Designing a minibinder against a thioredoxin-like protein from Lentisphaera

A tyrosine on a target loop, next door to an aspartate, is the landmark of this site, offering an aromatic ring right beside a negative charge. The target is a thioredoxin-like fold domain-containing protein from Lentisphaera, and the sequence used may be just one domain of it. All structures and binding changes here come from computer prediction, with nothing measured in the lab.

Target sequence: MFPDGVTYADGDEVDLRVLQDKTLALYFTSSNNPQSPEFESLLRDMAIKYDYRLSVVVVNSGPDYEEFAEYMDKYGSDFFIVSDKRSKTLTSKYKIVKTPTLIIYGMNGELIEEDGVESLVNNYPRIVPDWE

Starting binder, 92 residues: MDFEDLAREFLELAREFEEALREVLESGDEEEAKRLRRLIKRIRKVRRRLREAYYDYTDEEKEKYAEVIVRFRRSVKVDPEEEEEVIDALVD

Predicted starting complex, target first:
Amino acid sequence: MFPDGVTYADGDEVDLRVLQDKTLALYFTSSNNPQSPEFESLLRDMAIKYDYRLSVVVVNSGPDYEEFAEYMDKYGSDFFIVSDKRSKTLTSKYKIVKTPTLIIYGMNGELIEEDGVESLVNNYPRIVPDWE
Amino acid sequence: MDFEDLAREFLELAREFEEALREVLESGDEEEAKRLRRLIKRIRKVRRRLREAYYDYTDEEKEKYAEVIVRFRRSVKVDPEEEEEVIDALVD
Repeated sequence: MFPDGVTYADGDEVDLRVLQDKTLALYFTSSNNPQSPEFESLLRDMAIKYDYRLSVVVVNSGPDYEEFAEYMDKYGSDFFIVSDKRSKTLTSKYKIVKTPTLIIYGMNGELIEEDGVESLVNNYPRIVPDWE
Repeated sequence: MDFEDLAREFLELAREFEEALREVLESGDEEEAKRLRRLIKRIRKVRRRLREAYYDYTDEEKEKYAEVIVRFRRSVKVDPEEEEEVIDALVD
């Protein structure tokens, strides 16, 4: 899924083992759509508490990658990001028409959850064991 | 640095963060706000070192890793990363 790898939100290089054998939470976002403070707080809590078994990778699906990158540099330290080119490829591949969209993949690459935003808001933290 | 040293530093930084945050909230002191910003950056770096070395830890250390993260979250009232914007507002 990430042939060019991922980076920390500030652009620092990532040891690839941080993604190994973990649940993948693929989060599509856009700077031109308001984000729910409740959702982002829960997502960040999850990214911190479960970083040993789950990784959150954030994909810019909006038009302004520089604005996205500035936001992630300030608020995204618990997340990983992908390049502008990779963001466009993933957004197109998954046919993302609204943000936020959260998609959950298991550690073996299987799709587990397509409605992750709703599941997180309604069922966190109890939902996390179901996303293994 | 080994797991025990990093974990101890991580939890100590949580305590220092809460102390500095309390001082900033009580006084708006710019020097304590600068200390708080430095603590946030240090916390980020120590957490990354812990996370990146996780695969090298023993099974016992991996179990303790989860406990350390939970203890950190219990030690801070607000996520240090989220507080940076609030801190800037308090002292600007």

That landmark pair is the target's D51 and Y52. The binder's helix 2 runs along target Y8, R17, V18 and Q20 and reaches Y52. Helix 3 covers target I48, K49, D51 and Y52, while helix 4 lies near target Y75. Each mutant is built on the incumbent, the best design so far, and compared with it. Replacements always refer to the binder.

Mutant 1. Y54I replaces a helix 2 tyrosine that rests against target Y52. Computed binding goes down, and the starting design remains the incumbent. The mutant cannot be placed on the target with confidence, so its contacts are unknown. A short, branched isoleucine probably cannot reproduce the broad contact between two aromatic rings.

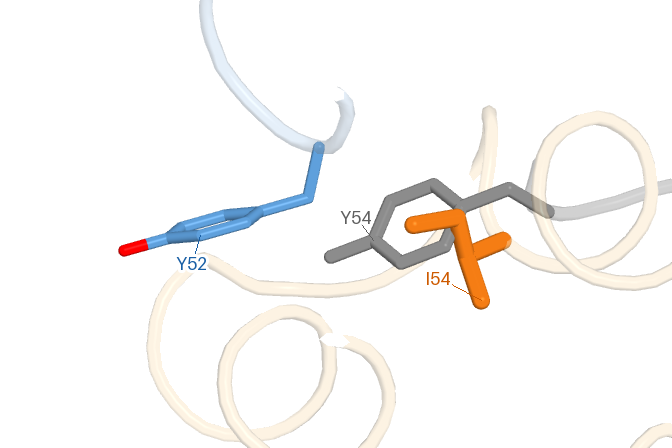
Y54I beside target Y52, with the old side chain in gray, the new one in orange and target residues in blue. The close-ups each come from a single predicted structure, whose polar contacts are dashed; the discussion ignores those that don't recur across predictions.

Mutant 2. E85D shortens a helix 4 glutamate that lies against target Y75 and hydrogen bonds to it. Computed binding goes up, making this mutant the incumbent. D85 keeps no lasting contact with the target, but binder F72 now meets target I48. That nonpolar contact may be worth more than the lost hydrogen bond, although the contacts do not show how the replacement brings it about.

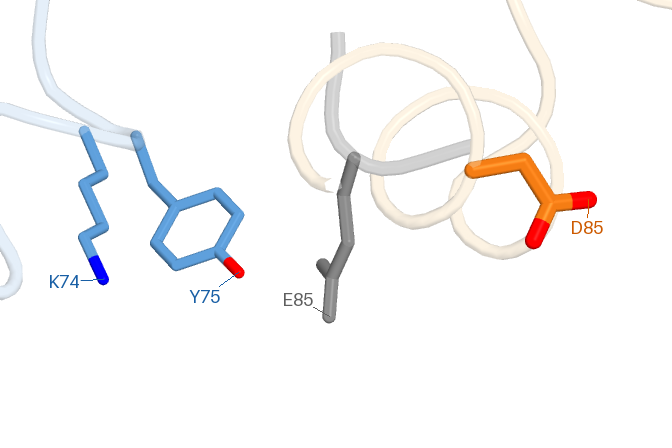
E85D with target K74 and Y75.

Mutant 3. R51F, Y65M and A66I arrive together. Binder R51, on helix 2, forms a salt bridge with target D51 and touches target F80. On helix 3, Y65 hydrogen bonds to target D51 and leans on both it and Y52, while A66 also touches Y52. Computed binding goes down sharply, and no reliable complex emerges. Losing both polar partners of D51, or crowding Y52 with isoleucine, could be responsible, but the effects cannot be separated.

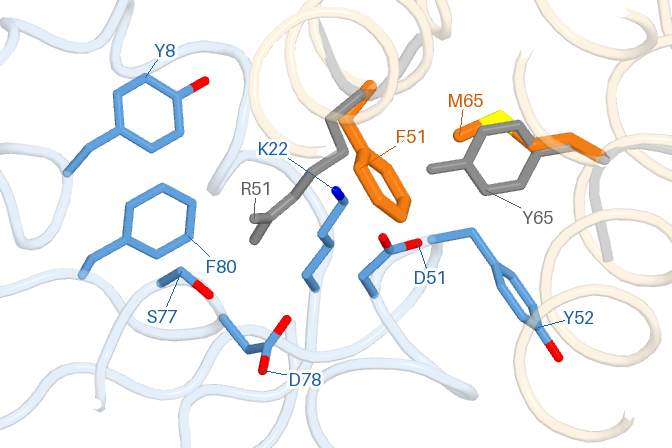
R51F and Y65M laid onto the earlier design's pose, with target Y8, K22, D51, Y52, S77, D78 and F80.

Mutant 4. R51H, D56Q and I69E alter the arginine paired with target D51, a helix 2 aspartate paired with target R17, and a helix 3 isoleucine resting on target I48 and K49. The result is a large drop in computed binding, with the binder's position left uncertain. Histidine is usually neutral and glutamine always is, so two salt bridges are at risk, while glutamate puts a charge where nonpolar contact used to be. Any of these might contribute.

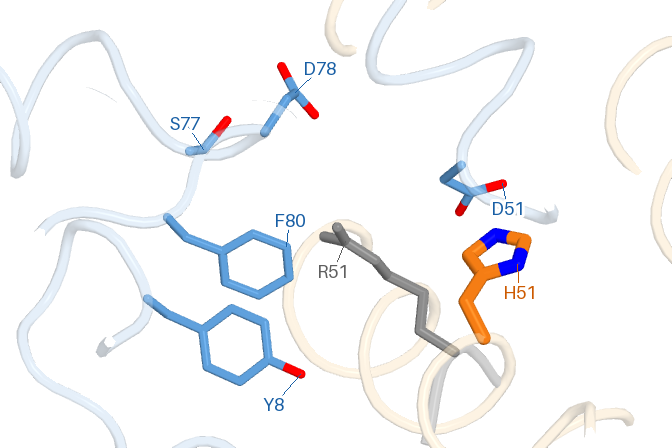
R51H with target Y8, D51, S77, D78 and F80.

Mutant 5. This one combines E52M, Y65F and V91I. Binder E52, on helix 2, hydrogen bonds to target Y8 and touches V18. Binder Y65 hydrogen bonds to target D51 and contacts it and Y52, and V91, in the binder's tail, only grazes target K74. Computed binding falls a long way, and the prediction offers no dependable arrangement. Methionine lacks the carboxylate and phenylalanine the hydroxyl, so lost hydrogen bonds are a plausible cause, though no single replacement can be blamed.

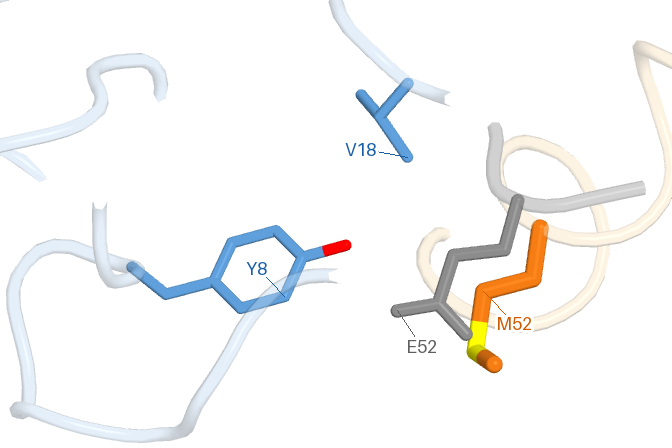
E52M laid onto the earlier design's pose, with target Y8 and V18.

Mutant 6. I69W puts the largest side chain in place of the isoleucine that touches target I48 and K49. Down goes computed binding, by a wide margin, and the mutant finds no convincing placement. Tryptophan is hydrophobic too, but its rigid double ring is probably too bulky for the space between helix 3 and the target.

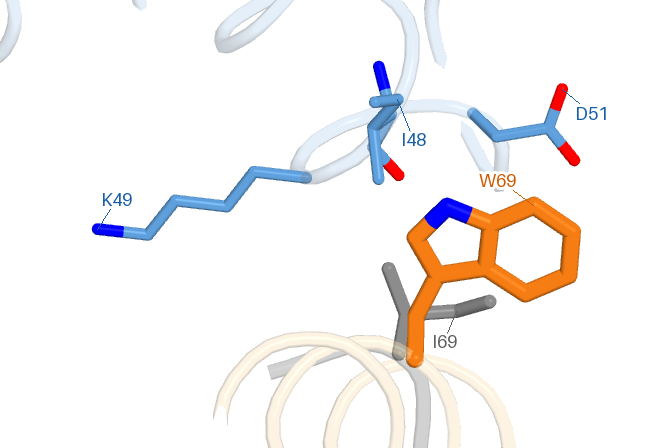
I69W with target I48, K49 and D51.

Mutant 7. I87W enlarges a helix 4 isoleucine that sits against target Y75. Computed binding goes down steeply, leaving no trustworthy structure to inspect. An aromatic partner for tyrosine is chemically reasonable, but it needs room, and this ring may clash with the target or disturb the binder's own helices.

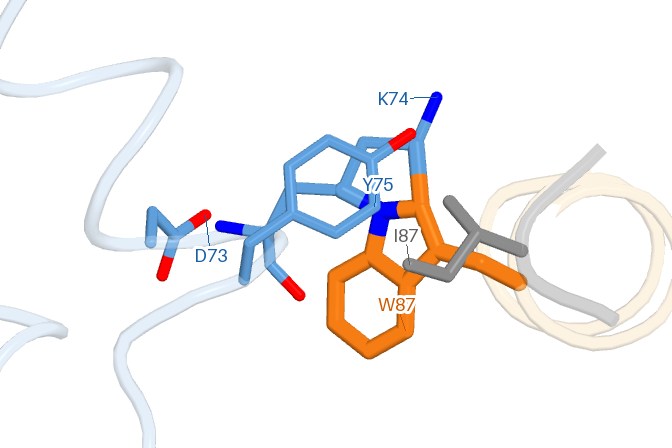
I87W with target D73, K74 and Y75.

Mutant 8. D56Y changes only the aspartate that forms a salt bridge with target R17. Computed binding suffers a large fall, and the docking becomes uncertain. Tyrosine can lie against an arginine but cannot balance its charge. Together with the neutral glutamine in mutant 4, this suggests that the negative charge matters, although added bulk may also count here.

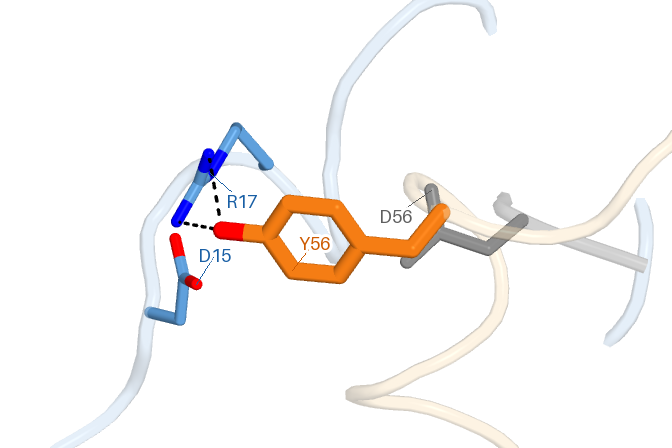
D56Y with target D15 and R17.

Mutant 9. I69L exchanges the isoleucine on target I48 and K49 for its isomer. Computed binding goes up substantially, and this becomes the incumbent, carrying E85D with it. L69 touches target K49 and D51, and its neighbors adjust. Binder R73 gains a hydrogen bond to the backbone of target S41, and binder R51 reaches V18. Binder R47 gives up target I48 and D51 and settles against D78, while Y65 lies less closely on D51. Leucine branches farther from the backbone and suits helices well, so it may seat helix 3 better without tryptophan's bulk or glutamate's charge.

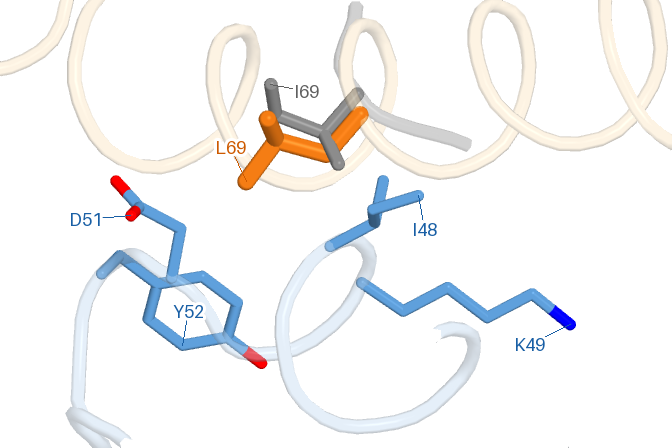
I69L with target I48, K49, D51 and Y52.

Mutant 10. E52D removes one methylene from the glutamate that hydrogen bonds to target Y8 and touches V18. Computed binding goes down heavily. D52 still bonds to Y8 and now lies against it, but it loses V18 and the whole binder shifts. Binder R44 and E81 pick up target S77, and Y65 closes on D51, while R73 loses its bond to target S41 and P80 leaves P37 and S41. The shorter side chain seems to keep its hydrogen bond at the cost of the wider fit.

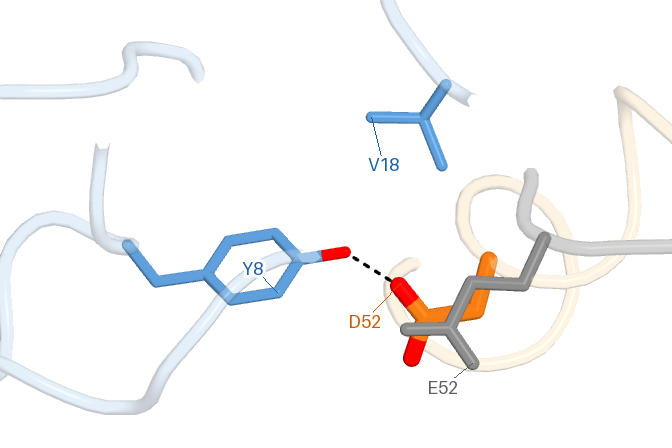
E52D with target Y8 and V18.

Mutant 11. R51A, P80R and E84Q are made at once. Binder R51 touches target V18 and forms a salt bridge with D51, and P80, in a loop, contacts target P37 and S41. E84, on helix 4, hydrogen bonds to target Y71 and touches Y75, but sits near the like-charged E40. Computed binding goes up, and all three join the incumbent. A51 only brushes V18 and D51, R80 has no regular partner, and Q84 just skims Y75. Binder E81 leaves target E38, E83 loses its salt bridge to target R44, and I87 leaves Y75. Less repulsion between acids may outweigh the lost contacts, but no one replacement can take the credit. The salt bridge from binder R51 is evidently dispensable in this setting.

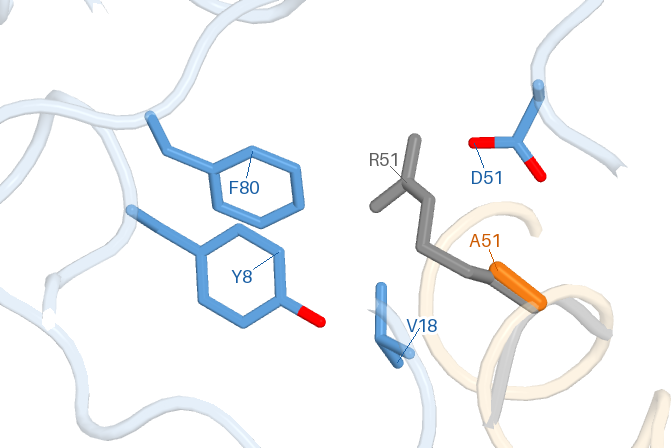
R51A with target Y8, V18, D51 and F80.

Mutant 12. R73L replaces a helix 3 arginine that lies along target D45, I48 and K49, forms a salt bridge with D45 and hydrogen bonds to the S41 backbone. This time computed binding goes down. Leucine retains the nonpolar contacts but neither polar one. Binder K77 takes over the pairing with D45, and the backbone of binder E52 bonds to target R17, yet these apparently fall short of replacing arginine's charged tip.

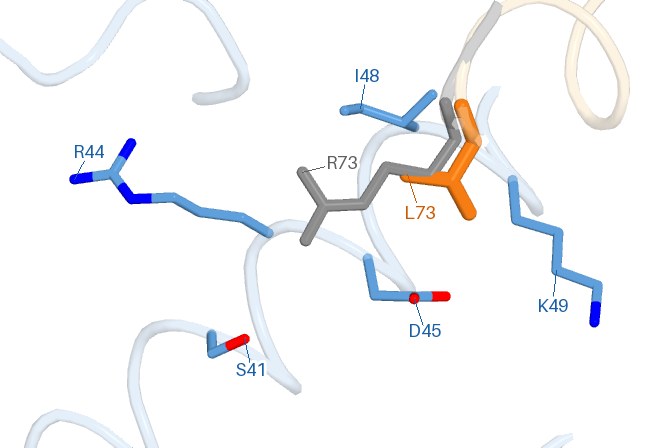
R73L with target S41, R44, D45, I48 and K49.

Mutant 13. D79T changes a loop aspartate that has no consistent contact with the target in the incumbent. Computed binding goes down. The threonine finds no partner either, so the contacts do not explain the result; an effect on the loop's shape is one possibility.

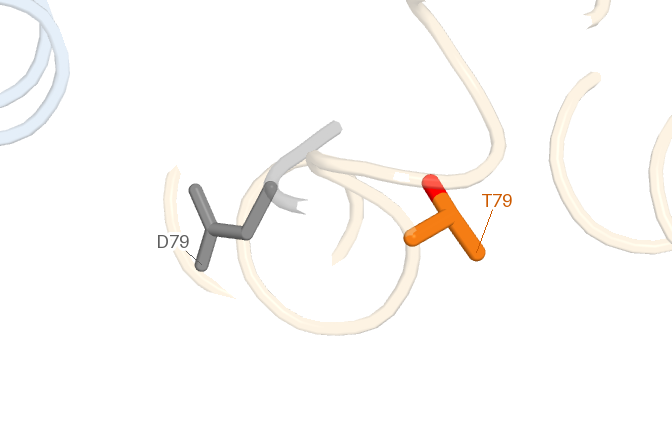
D79T, with the old binder laid onto the new pose and no target residue close enough to draw.

Mutant 14. E52A trims away the glutamate that hydrogen bonds to target Y8 and now touches both V18 and the like-charged D15. There is a steep decline in computed binding, and no credible complex is predicted. Any relief from repulsion seems too small to pay for the lost contacts. Methionine offers length, aspartate offers the carboxylate and alanine neither, so the position appears to need both.

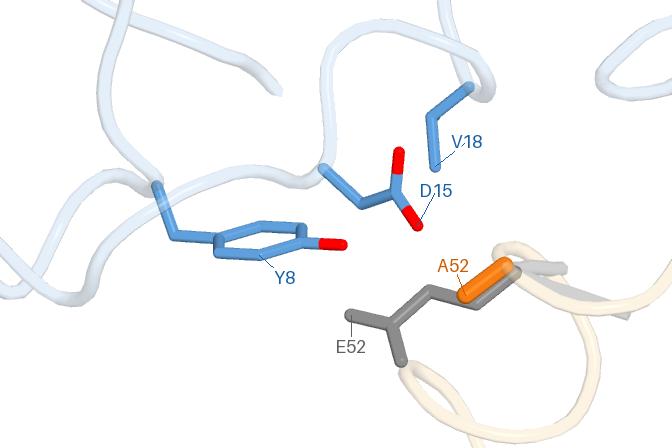
E52A with target Y8, D15 and V18.

Mutant 15. Y55L replaces a helix 2 tyrosine that lies across target R17 and Q20 and hydrogen bonds to the Q20 backbone. Computed binding goes down a great deal, and where the binder sits is unclear. Leucine has neither a flat ring to lay against these long polar side chains nor a hydroxyl for the backbone, and both losses probably matter.

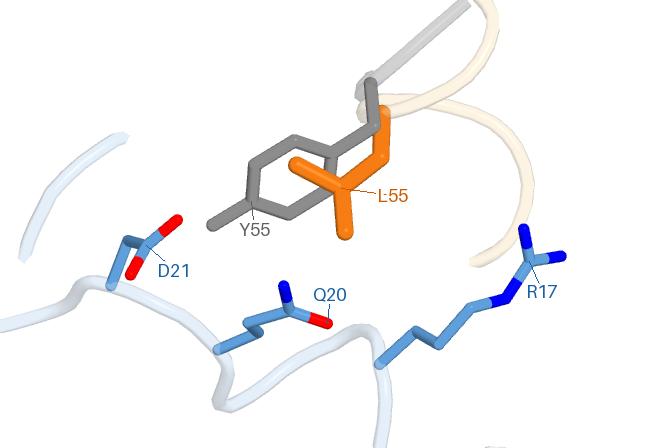
Y55L with target R17, Q20 and D21.

Mutant 16. Y65I changes the tyrosine that hydrogen bonds to target D51 and rests against Y52. A large loss of computed binding follows, with no well-defined complex. Unlike mutants 3 and 5, this one isolates the position. Isoleucine, methionine and phenylalanine all lack the hydroxyl, which points to the bond with D51, though the ring may matter as well.

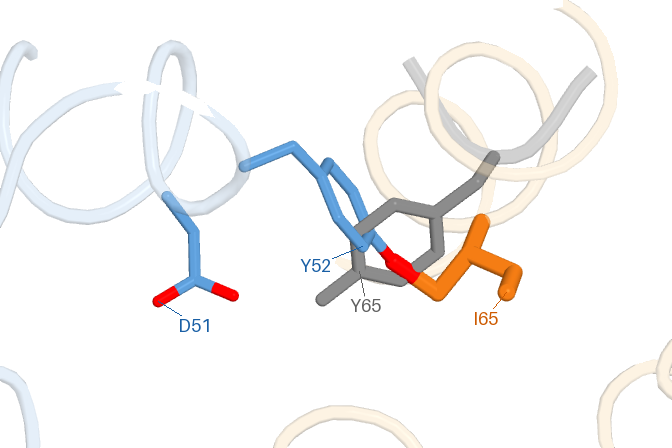
Y65I with target D51 and Y52.

Mutant 17. Y55L and R73L return, joined by K77G. They replace the tyrosine on target R17 and Q20, the arginine that engages S41, D45, I48 and K49, and a loop lysine with no stable partner. Computed binding goes down drastically, and the binder cannot be positioned reliably. Y55L alone may be enough to explain this. Glycine also removes the lysine that stood in at D45 in mutant 12, but its own effect is unknown.

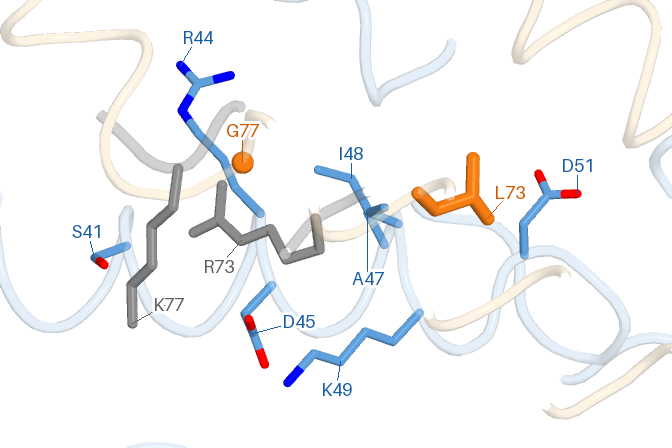
R73L and K77G laid onto the earlier design's pose, with target S41, R44, D45, A47, I48, K49 and D51.

The best design overall is mutant 11, which carries R51A, I69L, P80R, E84Q and E85D. Its predicted binding is far above that of the start, and its interface is modelled with confidence.

Final sequence: MDFEDLAREFLELAREFEEALREVLESGDEEEAKRLRRLIKRIRKVRRRLAEAYYDYTDEEKEKYAEVLVRFRRSVKVDREEEQDVIDALVD

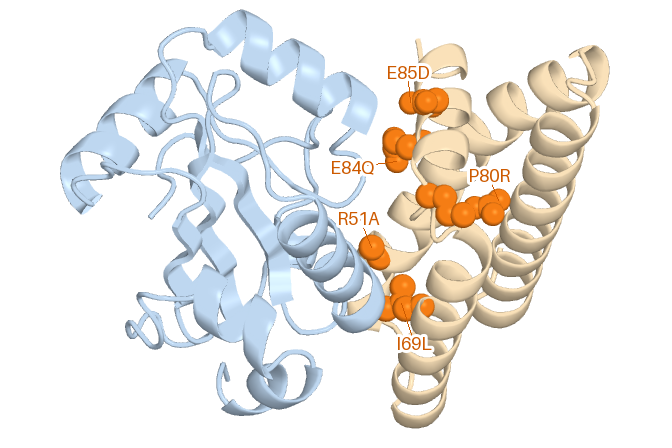
The final complex, with the target in pale blue, the binder in pale orange and side chains that differ from the start as orange spheres.

The predictions favor an interface carried by binder helices 2 and 3. Helix 2 wants a full-length glutamate at 52 for target Y8 and V18, tyrosine at 54 for target Y52, tyrosine at 55 for R17 and Q20, and aspartate at 56 for R17. Helix 3 wants tyrosine at 65 for target D51 and Y52, leucine at 69 against K49, D51 and Y52, and arginine at 73 for D45 and the S41 backbone.

Supporting contacts, not tested on their own, come from binder R44, R47 and R48 pairing with the target acids D10, D12 and D78, from A66 and F72 on target Y52 and I48, and from D88 bonding to target Y75. Binder position 51 can be small, and less negative charge around helix 4 may help. The predictions argue against tryptophan at 69 or 87, aliphatic substitutes for the interface tyrosines, shortening E52, and removing the charge at 56 or 73.